The target was a PIN domain-containing protein from the Terrabacteria group, possibly a single domain of it.

Target sequence: MTLVNKPARPAITTKDYELAAEFFNTCRRNGVQGSNTDFLICAVAHRRGYSIYTTDKDFENFRSYIPVVLY

Starting nanobody binder, numbered sequentially along the chain: QVQLQESGGGLVQAGGSLRLSCAASGSGVSIALFDWDRQAPGKQRELVATINGKNTATYADSVKGRFTISRDNAKNTVYLQMNSLKPEDTAVYYCNAEIESYGGRIYTYWGQGTQVTVSS

In silico complex, binder last:
Amino acid sequence: MTLVNKPARPAITTKDYELAAEFFNTCRRNGVQGSNTDFLICAVAHRRGYSIYTTDKDFENFRSYIPVVLY
Amino acid sequence: QVQLQESGGGLVQAGGSLRLSCAASGSGVSIALFDWDRQAPGKQRELVATINGKNTATYADSVKGRFTISRDNAKNTVYLQMNSLKPEDTAVYYCNAEIESYGGRIYTYWGQGTQVTVSS
């Protein structure tokens, strides 16, 4: 399960989707794959300054290339 | 309401540098996130750089290593230091600011833009 450190579902904006696409491309160029949902979570968390609480180990791989803050 | 004012644009030769500033003014709210976007004539607007409230930055691949975003929270001002400029960097640069309200709603404010022209 992957959660951000906010108690409600955050509103998702066009700029969140745009950043998620940048994150996807950055990770892909470096040989790291992830789902569109994973990168949207990363984009929302970055743009809001949130930490991500997750059991999904893929987020450790993302941290090498995009700004992911894990609990 | 928040108002954004960009400055620092101009004409510069390729290889040169410029520093853009964007000052937020208004009712004293803290800006959660600043972005710089740019748009060249006939092209779609593109994201250049972001900086969140924790001072963590991201960059478009086309500007990594050449541009640096920073912010001064006491002045509610964001900066874009642009080094090693290329003709491809020619665009109108827009500052964008986001405020997250209670309940998760995002309020977005845009500046009027500042022209950057890089001659070869």

All structures and outcomes described here are model predictions rather than experimental measurements.

The N52T substitution replaced a CDR2 asparagine that lay against target His46 and hydrogen-bonded to its backbone. In this model, it appeared to leave the binder far worse at binding than the starting design, the initial baseline. The variant could not be placed reliably, possibly because the shorter, branched threonine could not reproduce that bond.

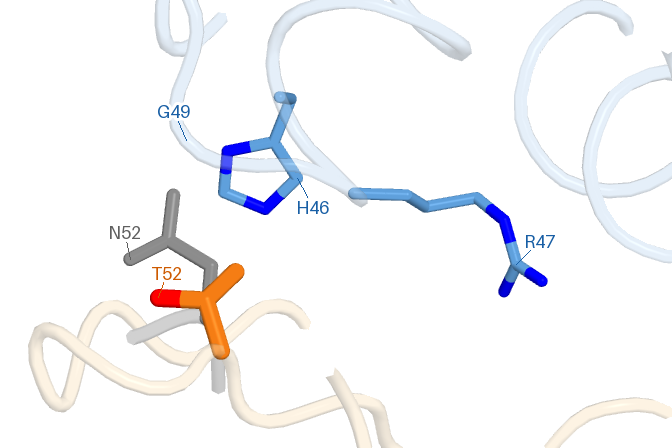
Binder N52T, with the old side chain in gray, the new one in orange, and target His46, Arg47 and Gly49 in blue. Only one of the repeated predictions is pictured each time, with dashes for its possible hydrogen bonds; only those that persist from model to model count as bonds in the text.

D35Y/K54R/A57V altered binder Asp35 in CDR1, which formed salt bridges with target Lys15 and Arg47, and two CDR2 residues: Lys54, hydrogen-bonded to the target Gly49 backbone, and Ala57, which grazed target His46. The combination likely disfavored complex formation strongly. No dependable complex emerged. Losing the acid was a plausible cause, although the substitutions were not tested separately.

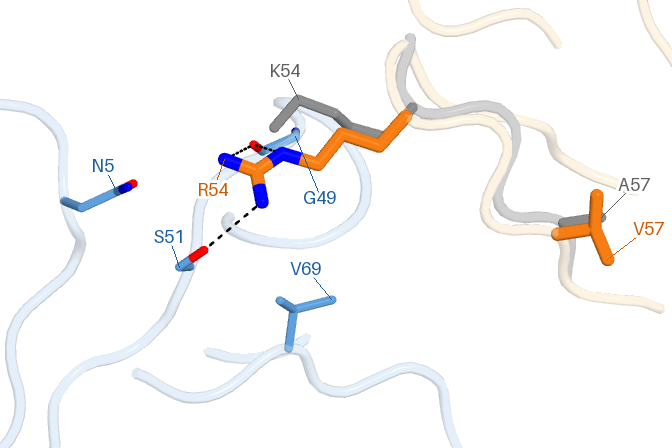
Binder K54R and A57V with target Asn5, Gly49, Ser51 and Val69.

N52I exchanged the binder asparagine bonded to the target His46 backbone for isoleucine. Predicted affinity fell sharply, and the binding mode was uncertain. Isoleucine has no side-chain hydrogen-bonding group, which suggested that nonpolar contact could not replace the amide.

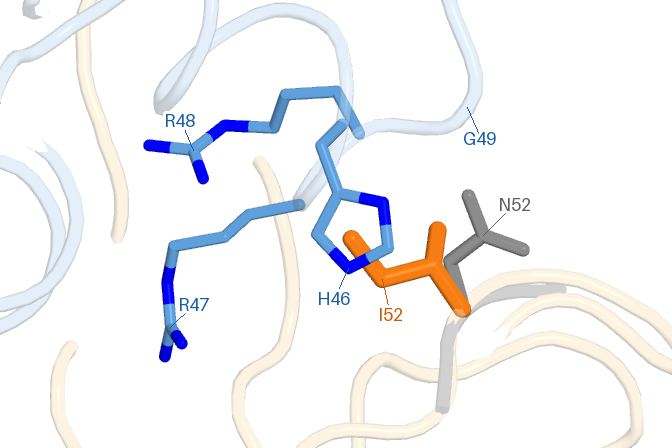
Binder N52I, overlaid on the baseline pose, with target His46, Arg47, Arg48 and Gly49.

I106R changed a CDR3 isoleucine that rested against target Thr13 and Arg48. The modelled variant bound about as well as the baseline and was not retained. Binder Arg106 kept contact with target Arg48, lost Thr13, and brought positive charge near Arg47 and Arg48. The position seemed tolerant, perhaps because a flexible side chain could turn its charge toward solvent.

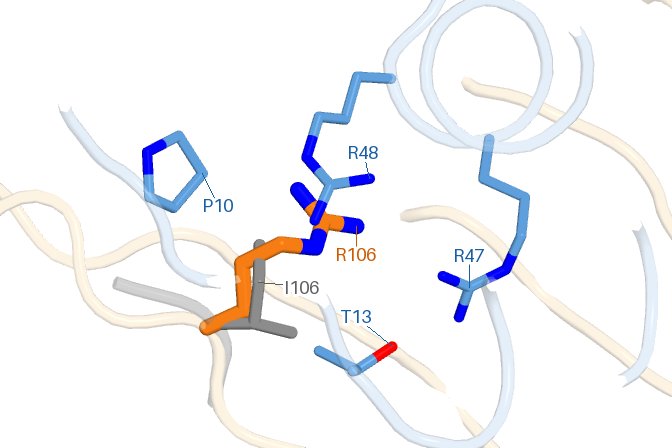
Binder I106R with target Pro10, Thr13, Arg47 and Arg48.

L33D/D35Y/N52S replaced binder Leu33 in CDR1, which touched target Arg47, along with the salt-bridging Asp35 and the Asn52 bonded to target His46. Complex formation was likely much less favorable, and no reliable arrangement was found. The new acid at binder position 33 apparently did not compensate for the polar contacts removed.

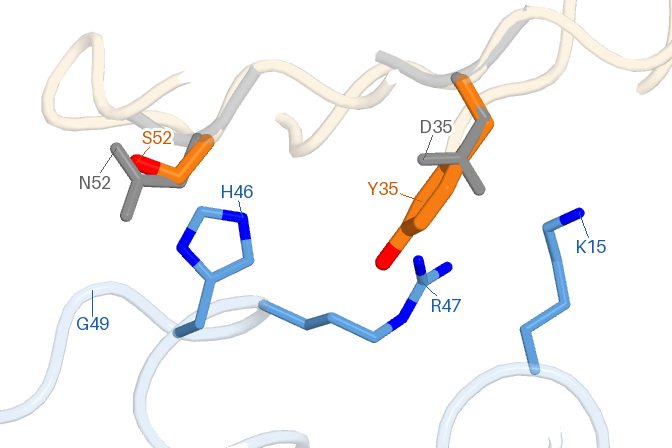
Binder D35Y and N52S, overlaid on the baseline pose, with target Lys15, His46, Arg47 and Gly49.

T58Q/E98D/G104F involved binder Thr58 in CDR2, which contacted target Phe23, His46 and Pro67, and two CDR3 residues: Glu98, paired with target Arg47, and Gly104, which brushed target Ala11. Predicted affinity dropped steeply, with no trustworthy placement. A shorter acid may have failed to reach the arginine, but either larger side chain could also have interfered.

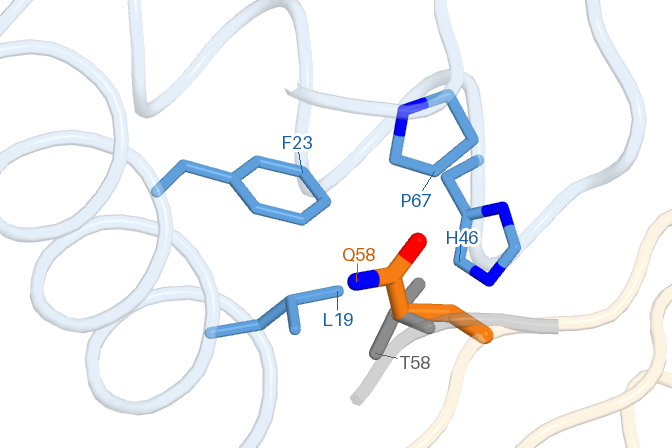
Binder T58Q with target Leu19, Phe23, His46 and Pro67.

L33R/E98G/G104Q changed binder Leu33 and Glu98, both in contact with target Arg47, and Gly104, at the edge of target Ala11. In this model, the binder appeared far weaker and had no well-defined position. Removing an acid while adding a base beside the target arginine was probably unfavorable.

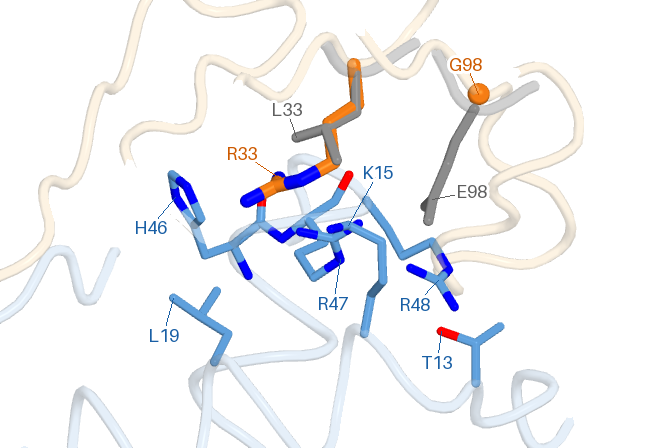
Binder L33R and E98G, overlaid on the baseline pose, with target Thr13, Lys15, Leu19, His46, Arg47 and Arg48.

T56F/E98D replaced binder Thr56 in CDR2, which lay against target His46 and Pro67, and shortened the glutamate paired with target Arg47. The pair likely hindered complex formation severely, and the geometry remained unresolved. Either crowding by the aromatic ring or the reduced reach of aspartate could have been responsible.

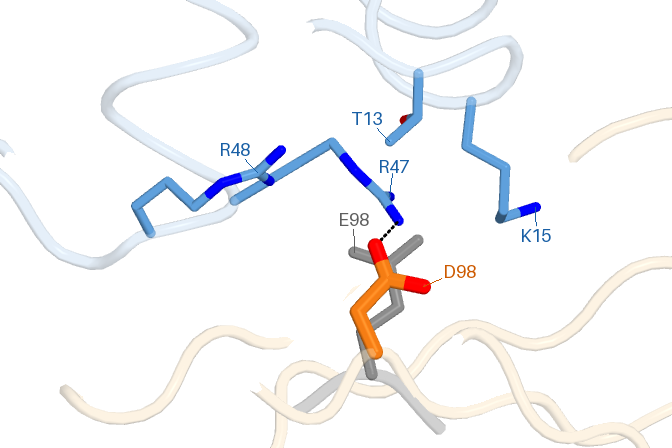
Binder E98D with target Thr13, Lys15, Arg47 and Arg48.

L33A/T56V/Y107D altered binder Leu33, against target Arg47; Thr56, against target His46 and Pro67; and Tyr107 in CDR3, which had no stable target contact. Predicted affinity went up, and this variant became the baseline. Binder Ala33 and Val56 preserved the earlier contacts, while Asp107 still made none.

Elsewhere, binder Thr50 shifted its hydrogen bond from target His46 to Arg47 and met Leu19. Binder Thr58 lost target His46 and Pro67, and binder Asp37 approached the like-charged target Glu18. The smaller alanine or less polar valine may have improved the fit, but no substitution could be credited individually.

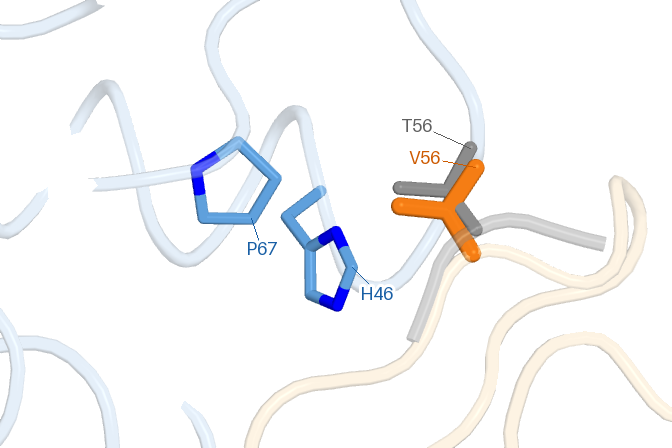
Binder T56V with target His46 and Pro67.

T58V replaced the hydroxyl of binder Thr58, which now touched only target Phe23, with a methyl group. The modelled binder appeared far better at binding and became the baseline. Binder Val58 contacted target Leu19, Phe23, His46 and Pro67, while binder Val56 traded its packing against His46 for a backbone hydrogen bond to it. A nonpolar side chain of the same shape probably suited this largely hydrophobic patch by avoiding burial of a hydroxyl.

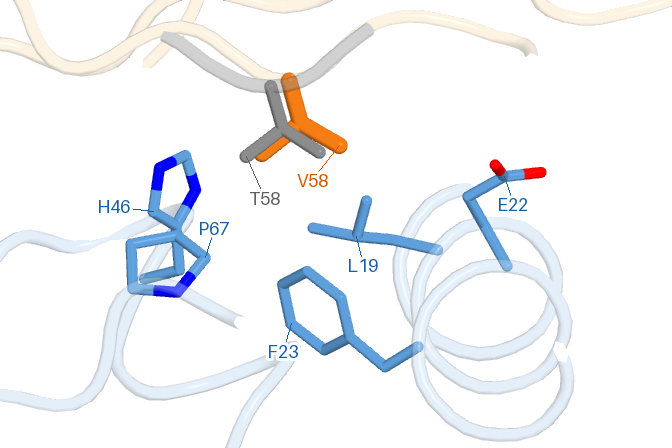
Binder T58V with target Leu19, Glu22, Phe23, His46 and Pro67.

A33H/D35Q/E100L changed binder Ala33, beside target Arg47; Asp35, paired with target Lys15 and Arg47; and Glu100 in CDR3, hydrogen-bonded to target Tyr50. These substitutions likely disfavored the complex strongly, and no credible structure resulted. Removing two acids from a surface facing basic target residues was a plausible explanation.

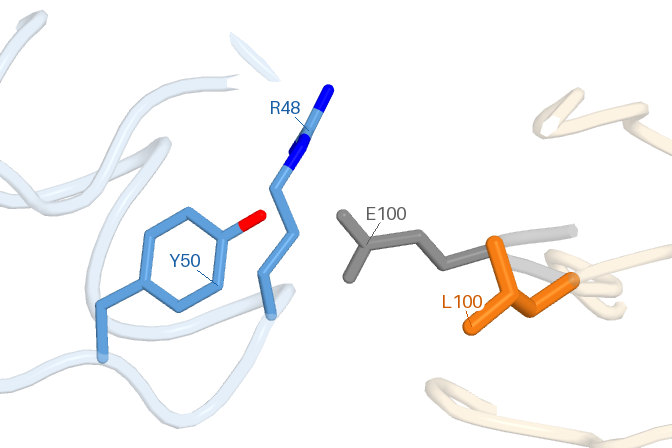
Binder E100L, overlaid on the baseline pose, with target Arg48 and Tyr50.

D35N/Y59R/I106V replaced the doubly salt-bridged binder Asp35, together with Tyr59 in CDR2, which skimmed target Glu22, and Ile106, against target Thr13 and Arg48. Predicted affinity declined substantially. Binder Asn35 still touched target Lys15 but formed neither salt bridge, Arg59 remained marginal, and Val106 kept only target Thr13.

Binder Gly104 gained backbone hydrogen bonds to target Ala11 and Arg48, but binder Thr50, Val56 and Glu98 each lost a hydrogen bond. Because asparagine is close to aspartate in size, the result was consistent with a need for charge at position 35, without isolating it.

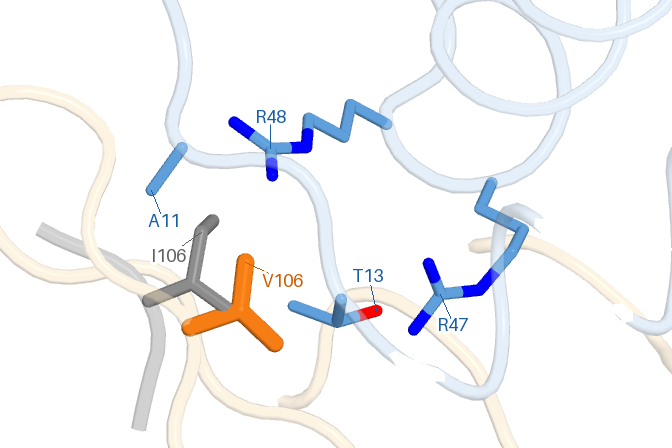
Binder I106V with target Ala11, Thr13, Arg47 and Arg48.

N52T was then applied to the current baseline, in which binder Asn52 lay against target His46 and hydrogen-bonded to both its backbone and its side chain. In this model, binding again appeared far worse, with no reliable placement. The improvements elsewhere had apparently not relieved the dependence on asparagine.

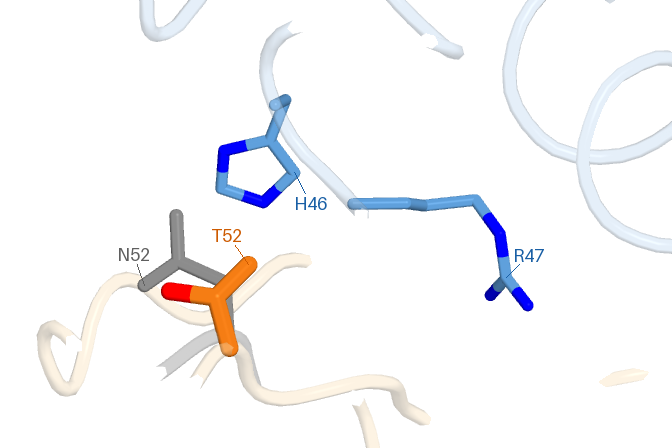
Binder N52T with target His46 and Arg47.

V58Y enlarged the binder valine that contacted target Leu19, Phe23, His46 and Pro67. It likely left complex formation about unchanged and was not retained. Binder Tyr58 lost target His46, kept the other three, touched Glu22 and hydrogen-bonded to Thr26. These gains may have been offset by the loss of hydrogen bonds from binder Asn52 and Val56 to target His46.

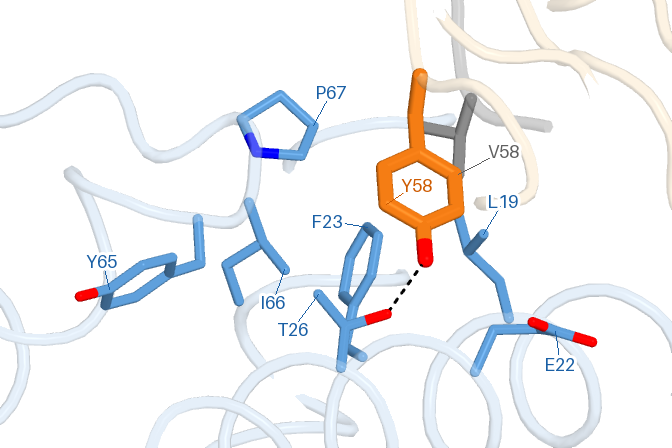
Binder V58Y with target Leu19, Glu22, Phe23, Thr26, Tyr65, Ile66 and Pro67.

A33W/D35E enlarged binder Ala33, beside target Arg47, and lengthened Asp35, which bridged target Lys15 and Arg47. Predicted affinity went down sharply. Binder Trp33 contacted target His46 and Arg47, but Glu35 paired only with Lys15, and binder Thr50 lost target Leu19 and Arg47. The added bulk probably disturbed the polar network around the arginine, even though the negative charge was preserved.

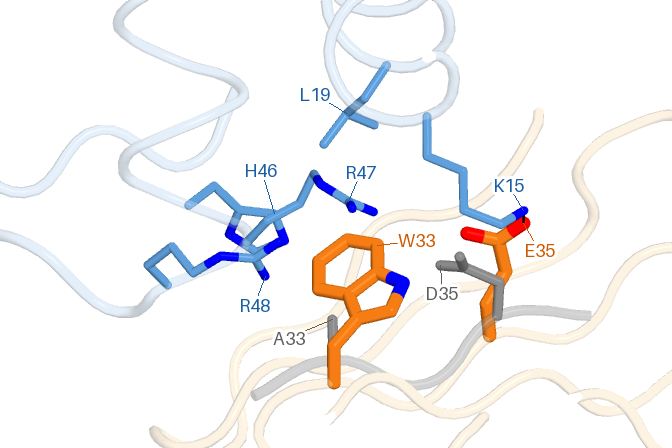
Binder A33W and D35E with target Lys15, Leu19, His46, Arg47 and Arg48.

G53N/T108S changed binder Gly53 in CDR2 and Thr108 in CDR3, neither of which had a persistent target contact. The modelled variant appeared to bind better and became the baseline. Binder Asn53 only grazed target Arg48 and Gly49, and Ser108 made no stable contact. Binder Asn52 lost its bond to the target His46 side chain but kept the backbone bond. The contacts did not explain the gain.

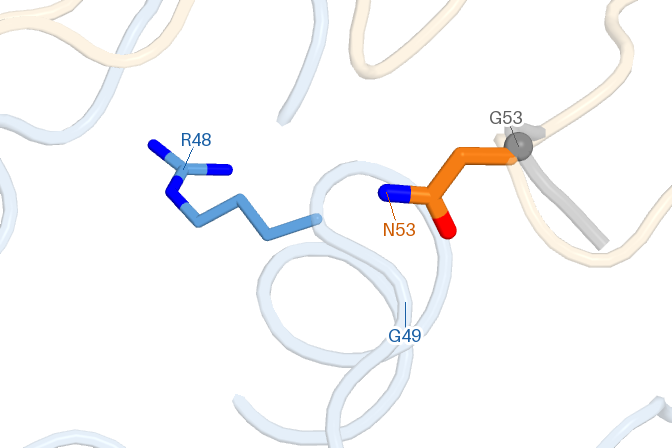
Binder G53N with target Arg48 and Gly49.

The best design overall carried L33A/G53N/T56V/T58V/Y107D/T108S. It had a confidently modelled interface and was predicted to bind far better than the starting design.

Final sequence: QVQLQESGGGLVQAGGSLRLSCAASGSGVSIAAFDWDRQAPGKQRELVATINNKNVAVYADSVKGRFTISRDNAKNTVYLQMNSLKPEDTAVYYCNAEIESYGGRIDSYWGQGTQVTVSS

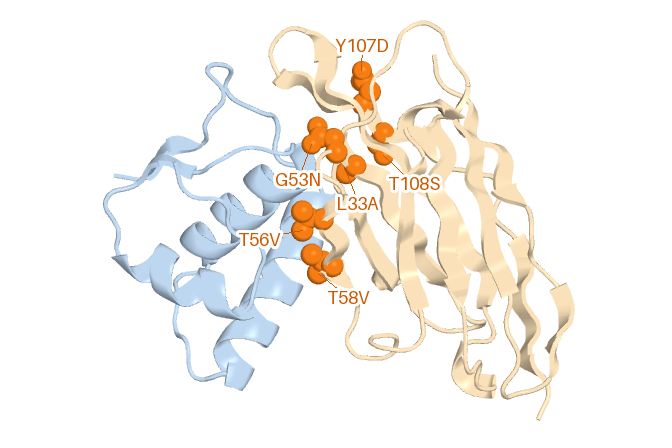
The final complex, with the target in pale blue, the binder in pale orange, and side chains that differ from the start as orange spheres.

The predictions favored a binder that met the basic target residues Lys15 and Arg47 with well-placed acids. Binder Asp35 paired with both, framework Asp37 with Lys15, and Glu98 with Arg47. Every variant that altered Asp35 or Glu98 fared far worse, although each also carried other substitutions. Binder Asn52, bonded to the target His46 backbone, was the clearest single requirement, since neither threonine nor isoleucine could replace it.

The target patch of Leu19, Phe23, His46 and Pro67 favored hydrophobic contact from binder position 58, where valine far outperformed threonine and tyrosine did about as well as valine. Small side chains, Ala33 and Val56, accompanied an improvement, while binder position 106 tolerated arginine. Hydrogen bonds from binder Thr50, Lys54 and Glu100 to target Arg47, Gly49 and Tyr50, respectively, supported the interface, as did a salt bridge from binder Asp61 to target Arg29. The predictions argued against replacing Asn52 and, less directly, against neutralizing or resizing the central acids or placing bulky side chains at positions 33 and 56.